Side-chain substitutions in a minibinder against a Bacteroidota four-helix bundle protein

The target is a four-helix bundle protein from Bacteroidota, possibly a single domain of a longer chain. Its binding site combines the N-terminal loop, the C-terminal end and helical surfaces on which hydrophobic side chains lie among lysines.

The target sequence is: MKGSENIIVKLTFDFALEIINYCETLEANKRFVIANQLLKSGTSIGTNVREAQNAESKKDFIHKFKIAAKEIEETIYWLDLCHFSKSYPDCSHLKTQIQPITKIIKI

The starting binder, a 63-residue minibinder, has the sequence: NRITLDDFVFGDDSPFDDETKIKIGKRILKVVKGLVKDGALKNTPSVRKTIKMYENIIKELEQ

A model of the two together, with the target as the first chain:
Amino acid sequence: MKGSENIIVKLTFDFALEIINYCETLEANKRFVIANQLLKSGTSIGTNVREAQNAESKKDFIHKFKIAAKEIEETIYWLDLCHFSKSYPDCSHLKTQIQPITKIIKI
Amino acid sequence: NRITLDDFVFGDDSPFDDETKIKIGKRILKVVKGLVKDGALKNTPSVRKTIKMYENIIKELEQ
């Protein structure tokens, strides 16, 4: 469609899809505990951004974006653990993909 | 009433002064243009319209 793009909604949705794919790989490798934590935090970024689109006050909007920022920090932590764990699948694309999202949400 | 990030930053009731709006707009524009250049964001008509929107907003604020 020809309307302007809601960039942060799109970026966080695409990130959530990649998080799901990576978590399925973790589960295939029996990394259930980390997969559960990463899935929860990684997809929560997008759910809070989407909920902010339905905010009925600027205070509610700010609150949802603050929650999304906390989920970003948690997600980065889990990705760092996956990155530095010897036998975990490569997650470098997720570590790259989250960076533009971080820059927009933390304004 | 729905509040987008664009409405929050650039709308009538924005908490930001013009200098801050310019800084935020330029940050968003840099991020979006970088994603298009890197192929991480497809250069669709919708994305091009969004880029133009930010460019126009910044131009008007800098006048």
């Amino acid at each position: 469609m020809k309307g302007s793009e809601n960039i942060i909604v799109k970026l966080t949705f695409d990130f959530a899809l990649e998080i799901i794919n990576y978590c399925e790989t973790l589960e295939a490798n029996k990394r259930f505990v980390i997969a559960n934590q990463l899935l929860k935090s990684g997809t929560s970024i997008g759910t809070n951004v989407r909920e902010a689109q339905n905010a009925e006050s600027k205070k509610d909007f700010i609150h949802k974006f603050k929650i999304a920022a906390k989920e970003i920090e948690e997600t980065i932590y889990w990705l760092d653990l996956c990155h530095f764990s010897k036998s975990y699948p490569d997650c470098s694309h997720l570590k790259t993909q989250i960076q533009p999202i971080t820059k927009i949400i933390k304004i | 009433n729905r509040i987008t990030l664009d409405d929050f930053v650039f709308g009538d009731d924005s908490p930001f002064d013009d200098e801050t709006k310019i800084k935020i707009g330029k940050r968003i524009l840099k991020v979006v243009k970088g994603l298009v250049k890197d192929g991480a964001l497809k250069n669709t008509p919708s994305v091009r319209k969004t880029i133009k929107m930010y460019e126009n907003i910044i131009k008007e604020l800098e006048q």

All structures are modelled, and computation alone, without measurement, decides whether a change strengthens binding, weakens it or makes no difference. Each mutant is built on, and compared with, the best design so far, called the template. Substitutions are always in the binder.

Val47Lys, in helix 3, ties with the starting design in predicted binding. The valine only grazes target Glu5, whereas the lysine forms a salt bridge with it and also lies against target Ile7 and Lys10. Repulsion from the nearby Lys10 may cancel the benefit of the new ion pair. The template keeps its valine.

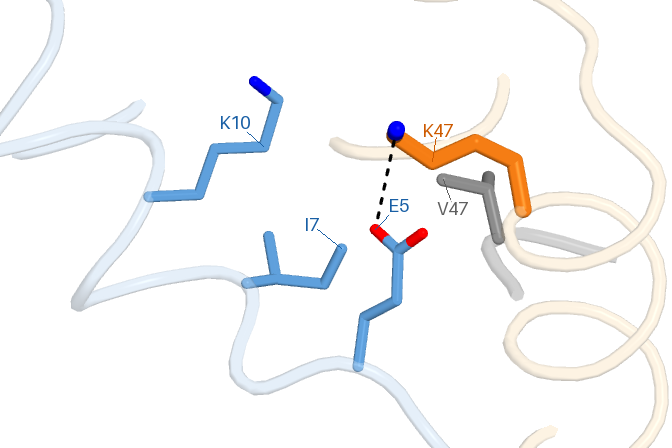
Val47Lys beside target Glu5, Ile7 and Lys10, with the old side chain in gray, the new one in orange and target residues in blue. Each close-up shows one of several predicted models, with close polar atoms joined by dashes; a bond that most other predictions lack is treated as absent in the text.

For Arg2Asn, in the binder's N-terminal loop, the computed verdict is improved binding. Arginine rests against target Gln53, which the shorter, neutral asparagine hardly reaches. The contacts do not explain the gain, although shedding a positive charge could suit a lysine-rich site. This mutant becomes the template.

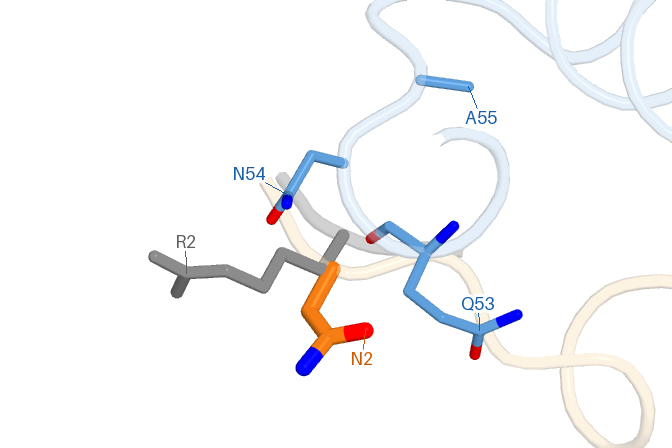
Arg2Asn with target Gln53, Asn54 and Ala55.

With the template as reference, Leu35Arg is predicted to bind far worse. The leucine, in helix 2, sits against target Leu11 and Pro100, and with arginine there the binder cannot be placed reliably. This nonpolar patch probably offers nothing to compensate for burying a charge.

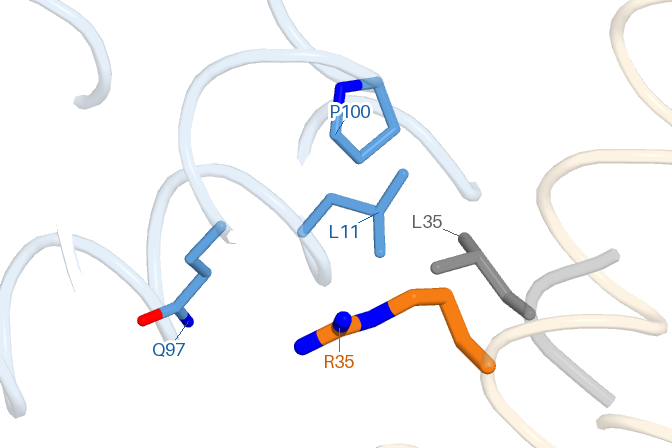
Leu35Arg with target Leu11, Gln97 and Pro100.

Arg27Asn/Lys49Phe tightens the binder's predicted hold on the target. In helix 2, Arg27 leans on target Lys103, while the asparagine hydrogen-bonds to that residue's backbone. In helix 3, Lys49 meets target Gly3, while the phenylalanine spreads across target Lys2, Gly3 and Ser4. Both substitutions remove positive charge near a target lysine, and either could account for the gain. Both are carried forward.

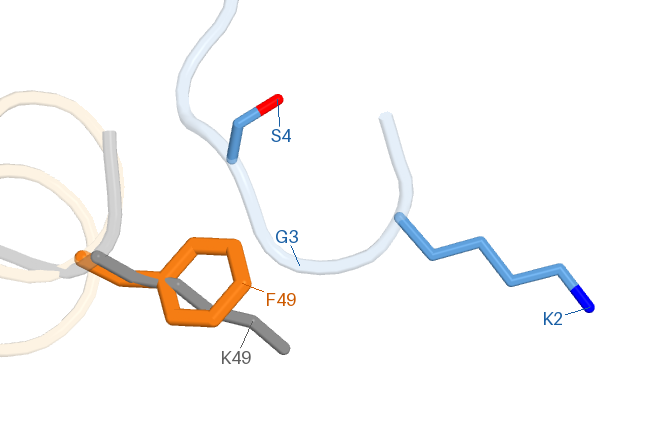
Lys49Phe with target Lys2, Gly3 and Ser4.

Ile57Ser is expected to destabilize the complex. The isoleucine, in helix 3, brushes target Met1, and the serine has no lasting partner on the target. Contacts shift elsewhere: binder Asp7 gains a salt bridge with target Lys58, for example, but binder Ser46 loses its hydrogen bond to target Glu5. The isoleucine may help to position its helix, and it is retained.

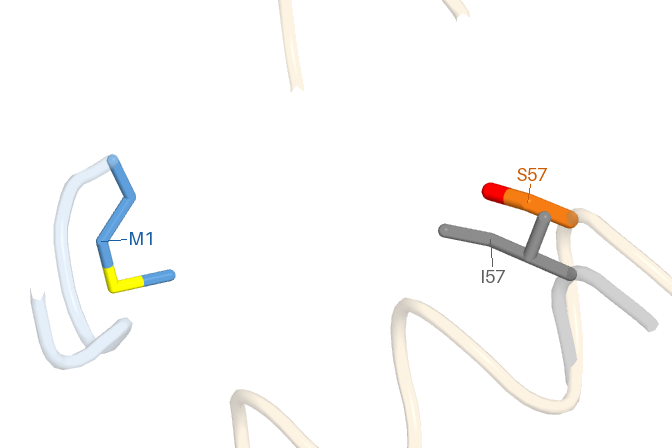
Ile57Ser with target Met1.

Between Asp13Tyr and the template, the predicted advantage lies heavily with the template. This loop aspartate only skims target Lys58, although its backbone hydrogen-bonds to that lysine in the starting design. The tyrosine mutant yields no dependable model of the complex. A small acidic residue may shape the loop or complement the lysine's charge in a way that a bulky ring cannot.

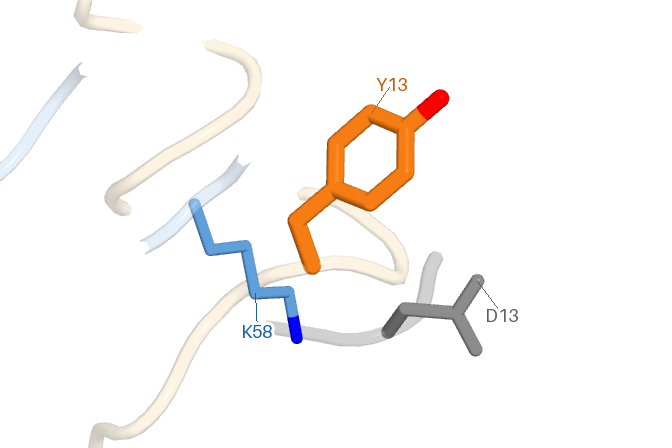
Asp13Tyr with target Lys58.

The verdict on Thr50His/Ile57Phe, both in helix 3, is much worsened binding in the model. Thr50 hydrogen-bonds to the backbone of target Glu5 and touches target Ile7, whereas histidine merely rests on Glu5. Phe57 makes no consistent target contact, and binder Phe49 parts from target Gly3. Losing the threonine's combined polar and nonpolar fit is a plausible cause, but the two substitutions cannot be separated. Neither is kept.

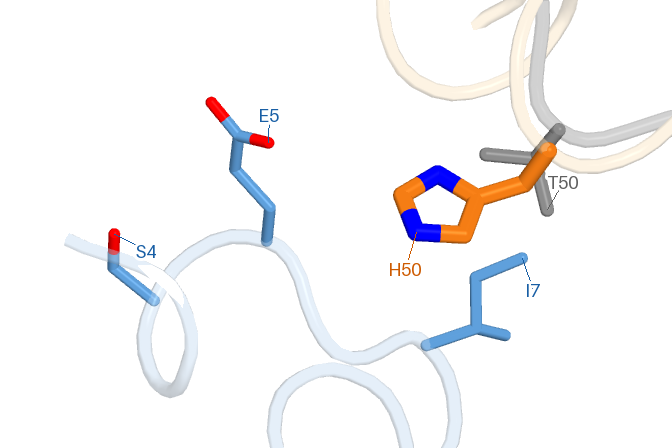
Thr50His with target Ser4, Glu5 and Ile7.

Phe8Met, in helix 1, is computed to be far worse than the template. Both side chains lie against target Lys58, Phe61 and Ile62, and the mutant even adds packing elsewhere, so the contacts alone do not account for the loss. A flat, rigid ring presumably fills the space beside target Phe61 better than a flexible chain does.

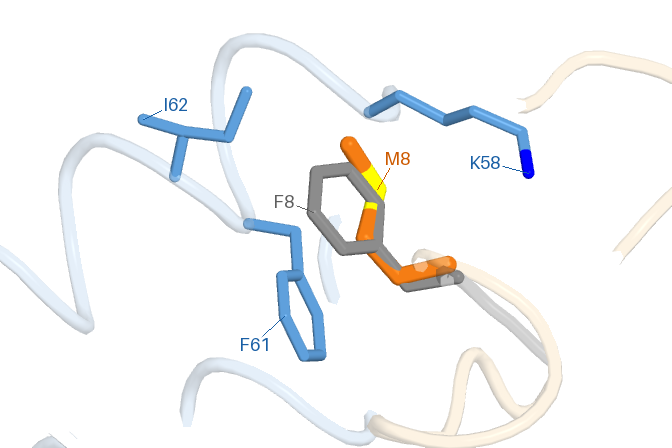
Phe8Met with target Lys58, Phe61 and Ile62.

Met53Lys leaves the binder with a looser modelled grip. The methionine, in helix 3, lies against target Met1, and the lysine exchanges that contact for a hydrogen bond to target Ser4. Because water competes for such bonds, this one probably does not repay the lost hydrophobic packing. The methionine stays.

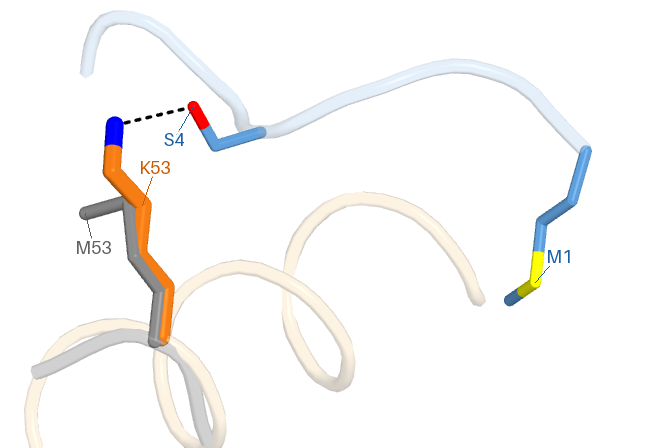
Met53Lys with target Met1 and Ser4.

Val9Lys is predicted to destabilize the complex severely. The valine, in helix 1, makes only glancing contact with target Ile107, yet the lysine mutant finds no well-defined binding position. A long, charged side chain may fit poorly beside this hydrophobic residue, even though the original contact looks minor.

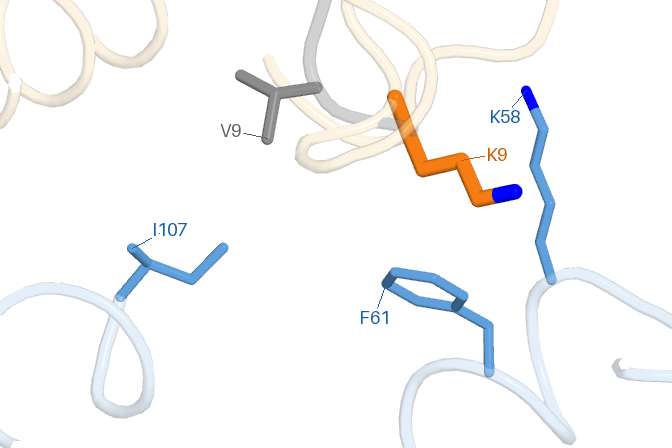
Val9Lys laid onto the earlier design's pose, with target Lys58, Phe61 and Ile107.

Against Phe8Leu/Phe49Leu, the template has a large computed advantage. In the template, Phe8 engages target Lys58, Phe61 and Ile62, and Phe49 covers target Lys2, Gly3 and Ser4. With both rings replaced by smaller, branched side chains, no trustworthy arrangement of the complex emerges. This mutant alone cannot show which ring matters more, and both remain.

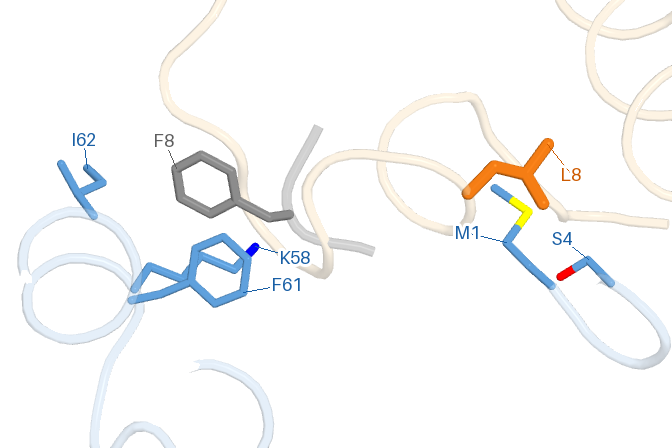
Phe8Leu, with the mutant laid onto the earlier design's pose, and target Met1, Ser4, Lys58, Phe61 and Ile62.

For Ile3Met, in the binder's N-terminal loop, predicted binding improves. Both residues form a backbone-to-backbone hydrogen bond with target Gln53 and touch target Phe61, but methionine also reaches target Lys58. Its longer, unbranched chain seems to extend the packing without disturbing the backbone anchor. Met3 joins the template.

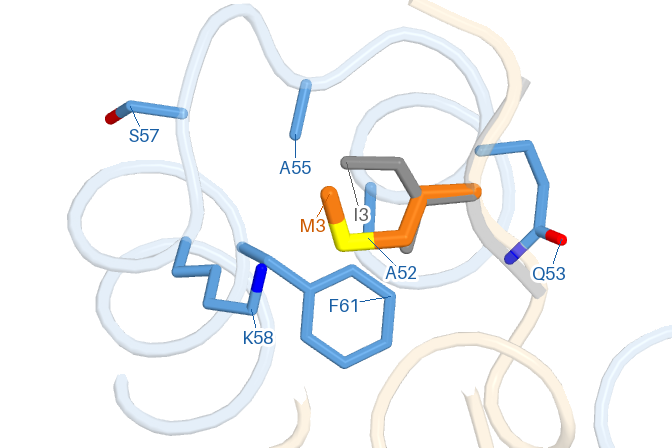
Ile3Met with target residues including Gln53, Lys58 and Phe61.

Relative to this new template, Val9Leu is modelled as a worse binder. Leucine turns the valine's marginal contact with target Ile107 into real packing. In helix 3, however, binder Ser46 trades its hydrogen bond to target Glu5 for simple contact, and binder Thr50 leaves target Ile7. Together with the lysine result, this suggests that larger residues at position 9 disturb the seating of the binder. Valine is retained.

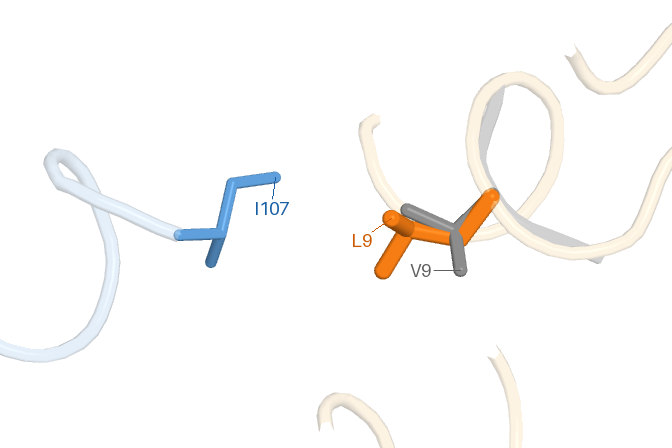
Val9Leu with target Ile107.

Asn1Gln leaves the predicted hold about as it was. The terminal asparagine hovers at the edge of target residues Gln53 to Glu56, while the glutamine makes a backbone hydrogen bond to target Asn54. Elsewhere, binder Met53 loses contact with target Ser4. A bond at a chain end, which is usually mobile, may be worth little, and the substitution is not adopted.

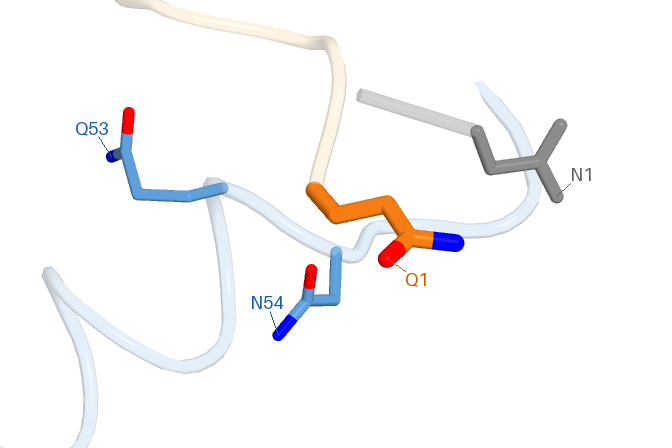
Asn1Gln, with the old binder laid onto the new pose, beside target Gln53 and Asn54.

Phe49Leu on its own leaves the computed stability of the complex essentially unchanged. Leucine preserves the ring's contacts with target Gly3 and Ser4 and adds target Met1, while binder Met53 parts from target Ser4. Position 49 therefore appears not to need an aromatic residue, which points to Phe8Leu as the likely source of harm in the earlier double mutant. The template keeps Phe49.

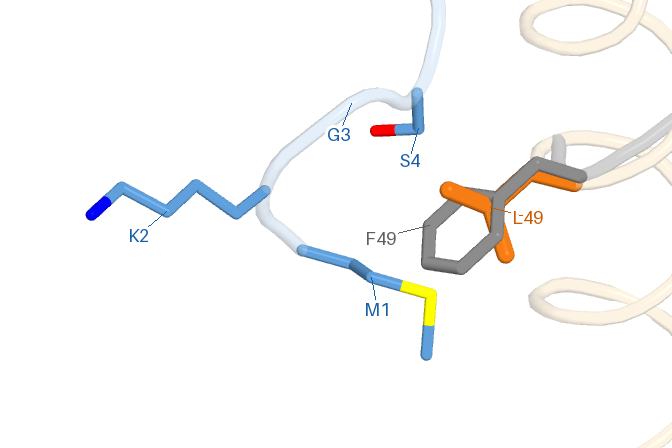
Phe49Leu with target Met1, Lys2, Gly3 and Ser4.

Leu5Met, in helix 1, cedes the predicted advantage to the template. Leucine nestles among target Ile8, Phe61 and Phe65. Methionine keeps Ile8 and Phe65 and extends to target Ile104 and Ile107, but gives up Phe61. A compact fit against both aromatic rings may matter more here than a wider reach.

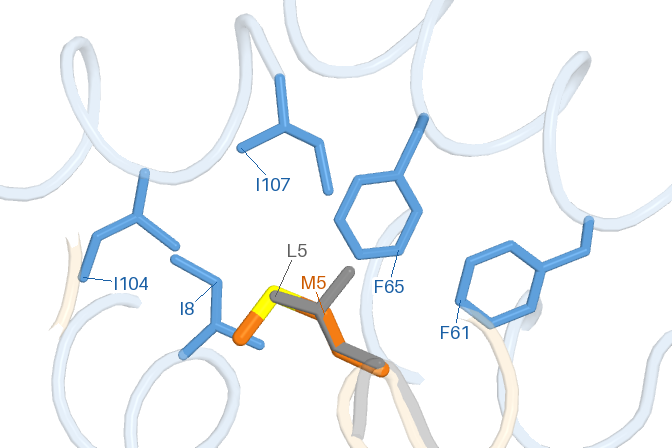
Leu5Met with target Ile8, Phe61, Phe65, Ile104 and Ile107.

For Asn27Gly, the modelled verdict is sharply worsened binding. The asparagine's hydrogen bond to the backbone of target Lys103 disappears, and glycine retains only a faint contact with target Ile107. Glycine also tends to weaken helices, so the loss may reflect both the missing bond and a less stable helix 2.

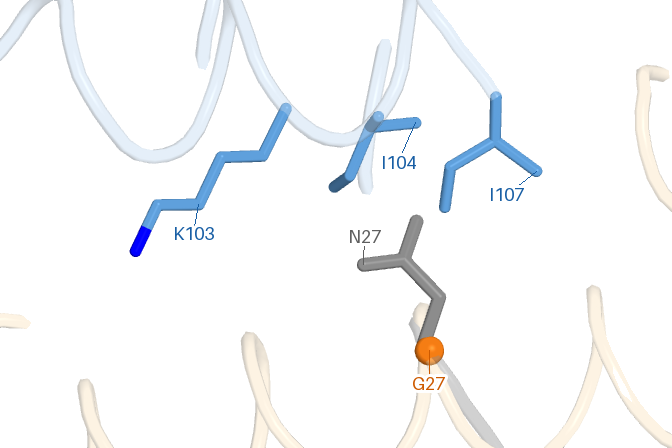
Asn27Gly with target Lys103, Ile104 and Ile107.

Compared with the template, Val31Ile is expected to bind far worse. Either residue in helix 2 meets target Pro100, Lys103 and Ile104. With isoleucine, however, binder Asn27 loses its bond to the target Lys103 backbone, and binder Met53 loses target Ser4. The valine probably fills its space already, so that even one extra carbon pushes other contacts apart.

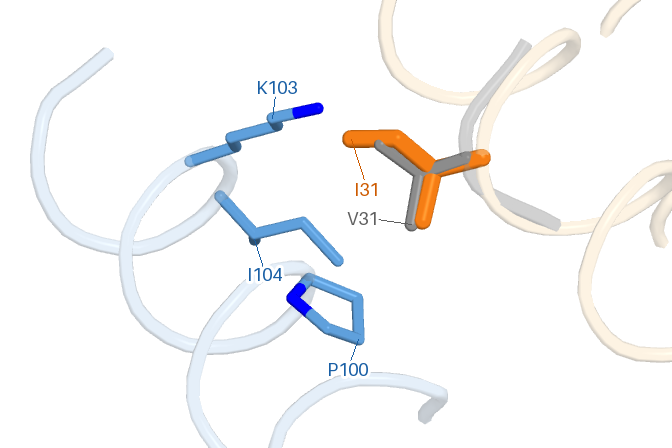
Val31Ile with target Pro100, Lys103 and Ile104.

Ile28His is predicted to stabilize the complex. The isoleucine, in helix 2, has no persistent contact with the target, whereas the histidine ring settles against target Ile104. Binder Thr4 also comes to touch target Asn6, and binder Val47 meets target Glu5. The gain may come from the ring's own packing or from a small adjustment of the whole interface. His28 is carried forward.

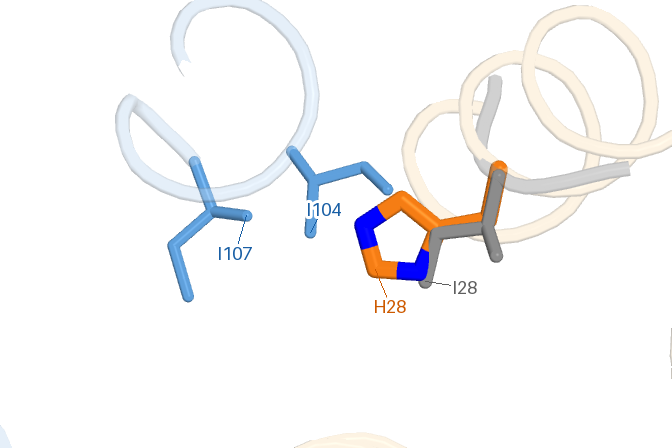
Ile28His with target Ile104 and Ile107.

The best design overall thus carries Arg2Asn/Ile3Met/Arg27Asn/Ile28His/Lys49Phe. It is predicted to bind far better than the starting design, and its interface is modelled with confidence.

Its sequence is: NNMTLDDFVFGDDSPFDDETKIKIGKNHLKVVKGLVKDGALKNTPSVRFTIKMYENIIKELEQ

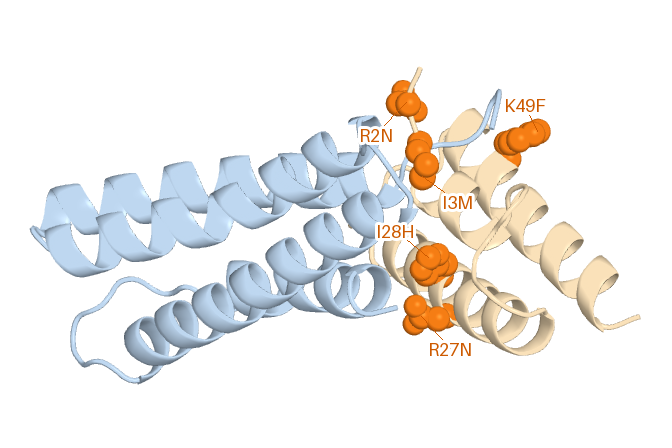
The whole final complex, with the target in pale blue, the binder in pale orange and the side chains that differ from the start as orange spheres.

Taken together, the predictions favor a binder that meets this target's hydrophobic patches with closely fitted side chains. In helix 1, these are an aromatic Phe8 against target Lys58, Phe61 and Ile62, a leucine at position 5 against target Ile8, Phe61 and Phe65, and a small valine at position 9. The flanking loops do best with a neutral Asn2, a long nonpolar Met3 and an aspartate at position 13. In helix 2, the favored residues are a compact Val31 and a nonpolar Leu35 around target Pro100, with Asn27 bonding to the backbone of target Lys103 and His28 resting on target Ile104.

Along the target's N-terminal loop, the models favor keeping the hydrogen bonds from binder Ser46 and Thr50 to target Glu5, supported by hydrophobic residues in helix 3: phenylalanine or leucine at position 49, methionine at 53 and isoleucine at 57. They argue against positive charge at binder positions 9, 35 and 53, extra bulk at 9, 13 and 31, glycine at 27 and loss of the ring at 8. New contacts appear most useful when they leave the existing hydrogen bonds and close packing intact.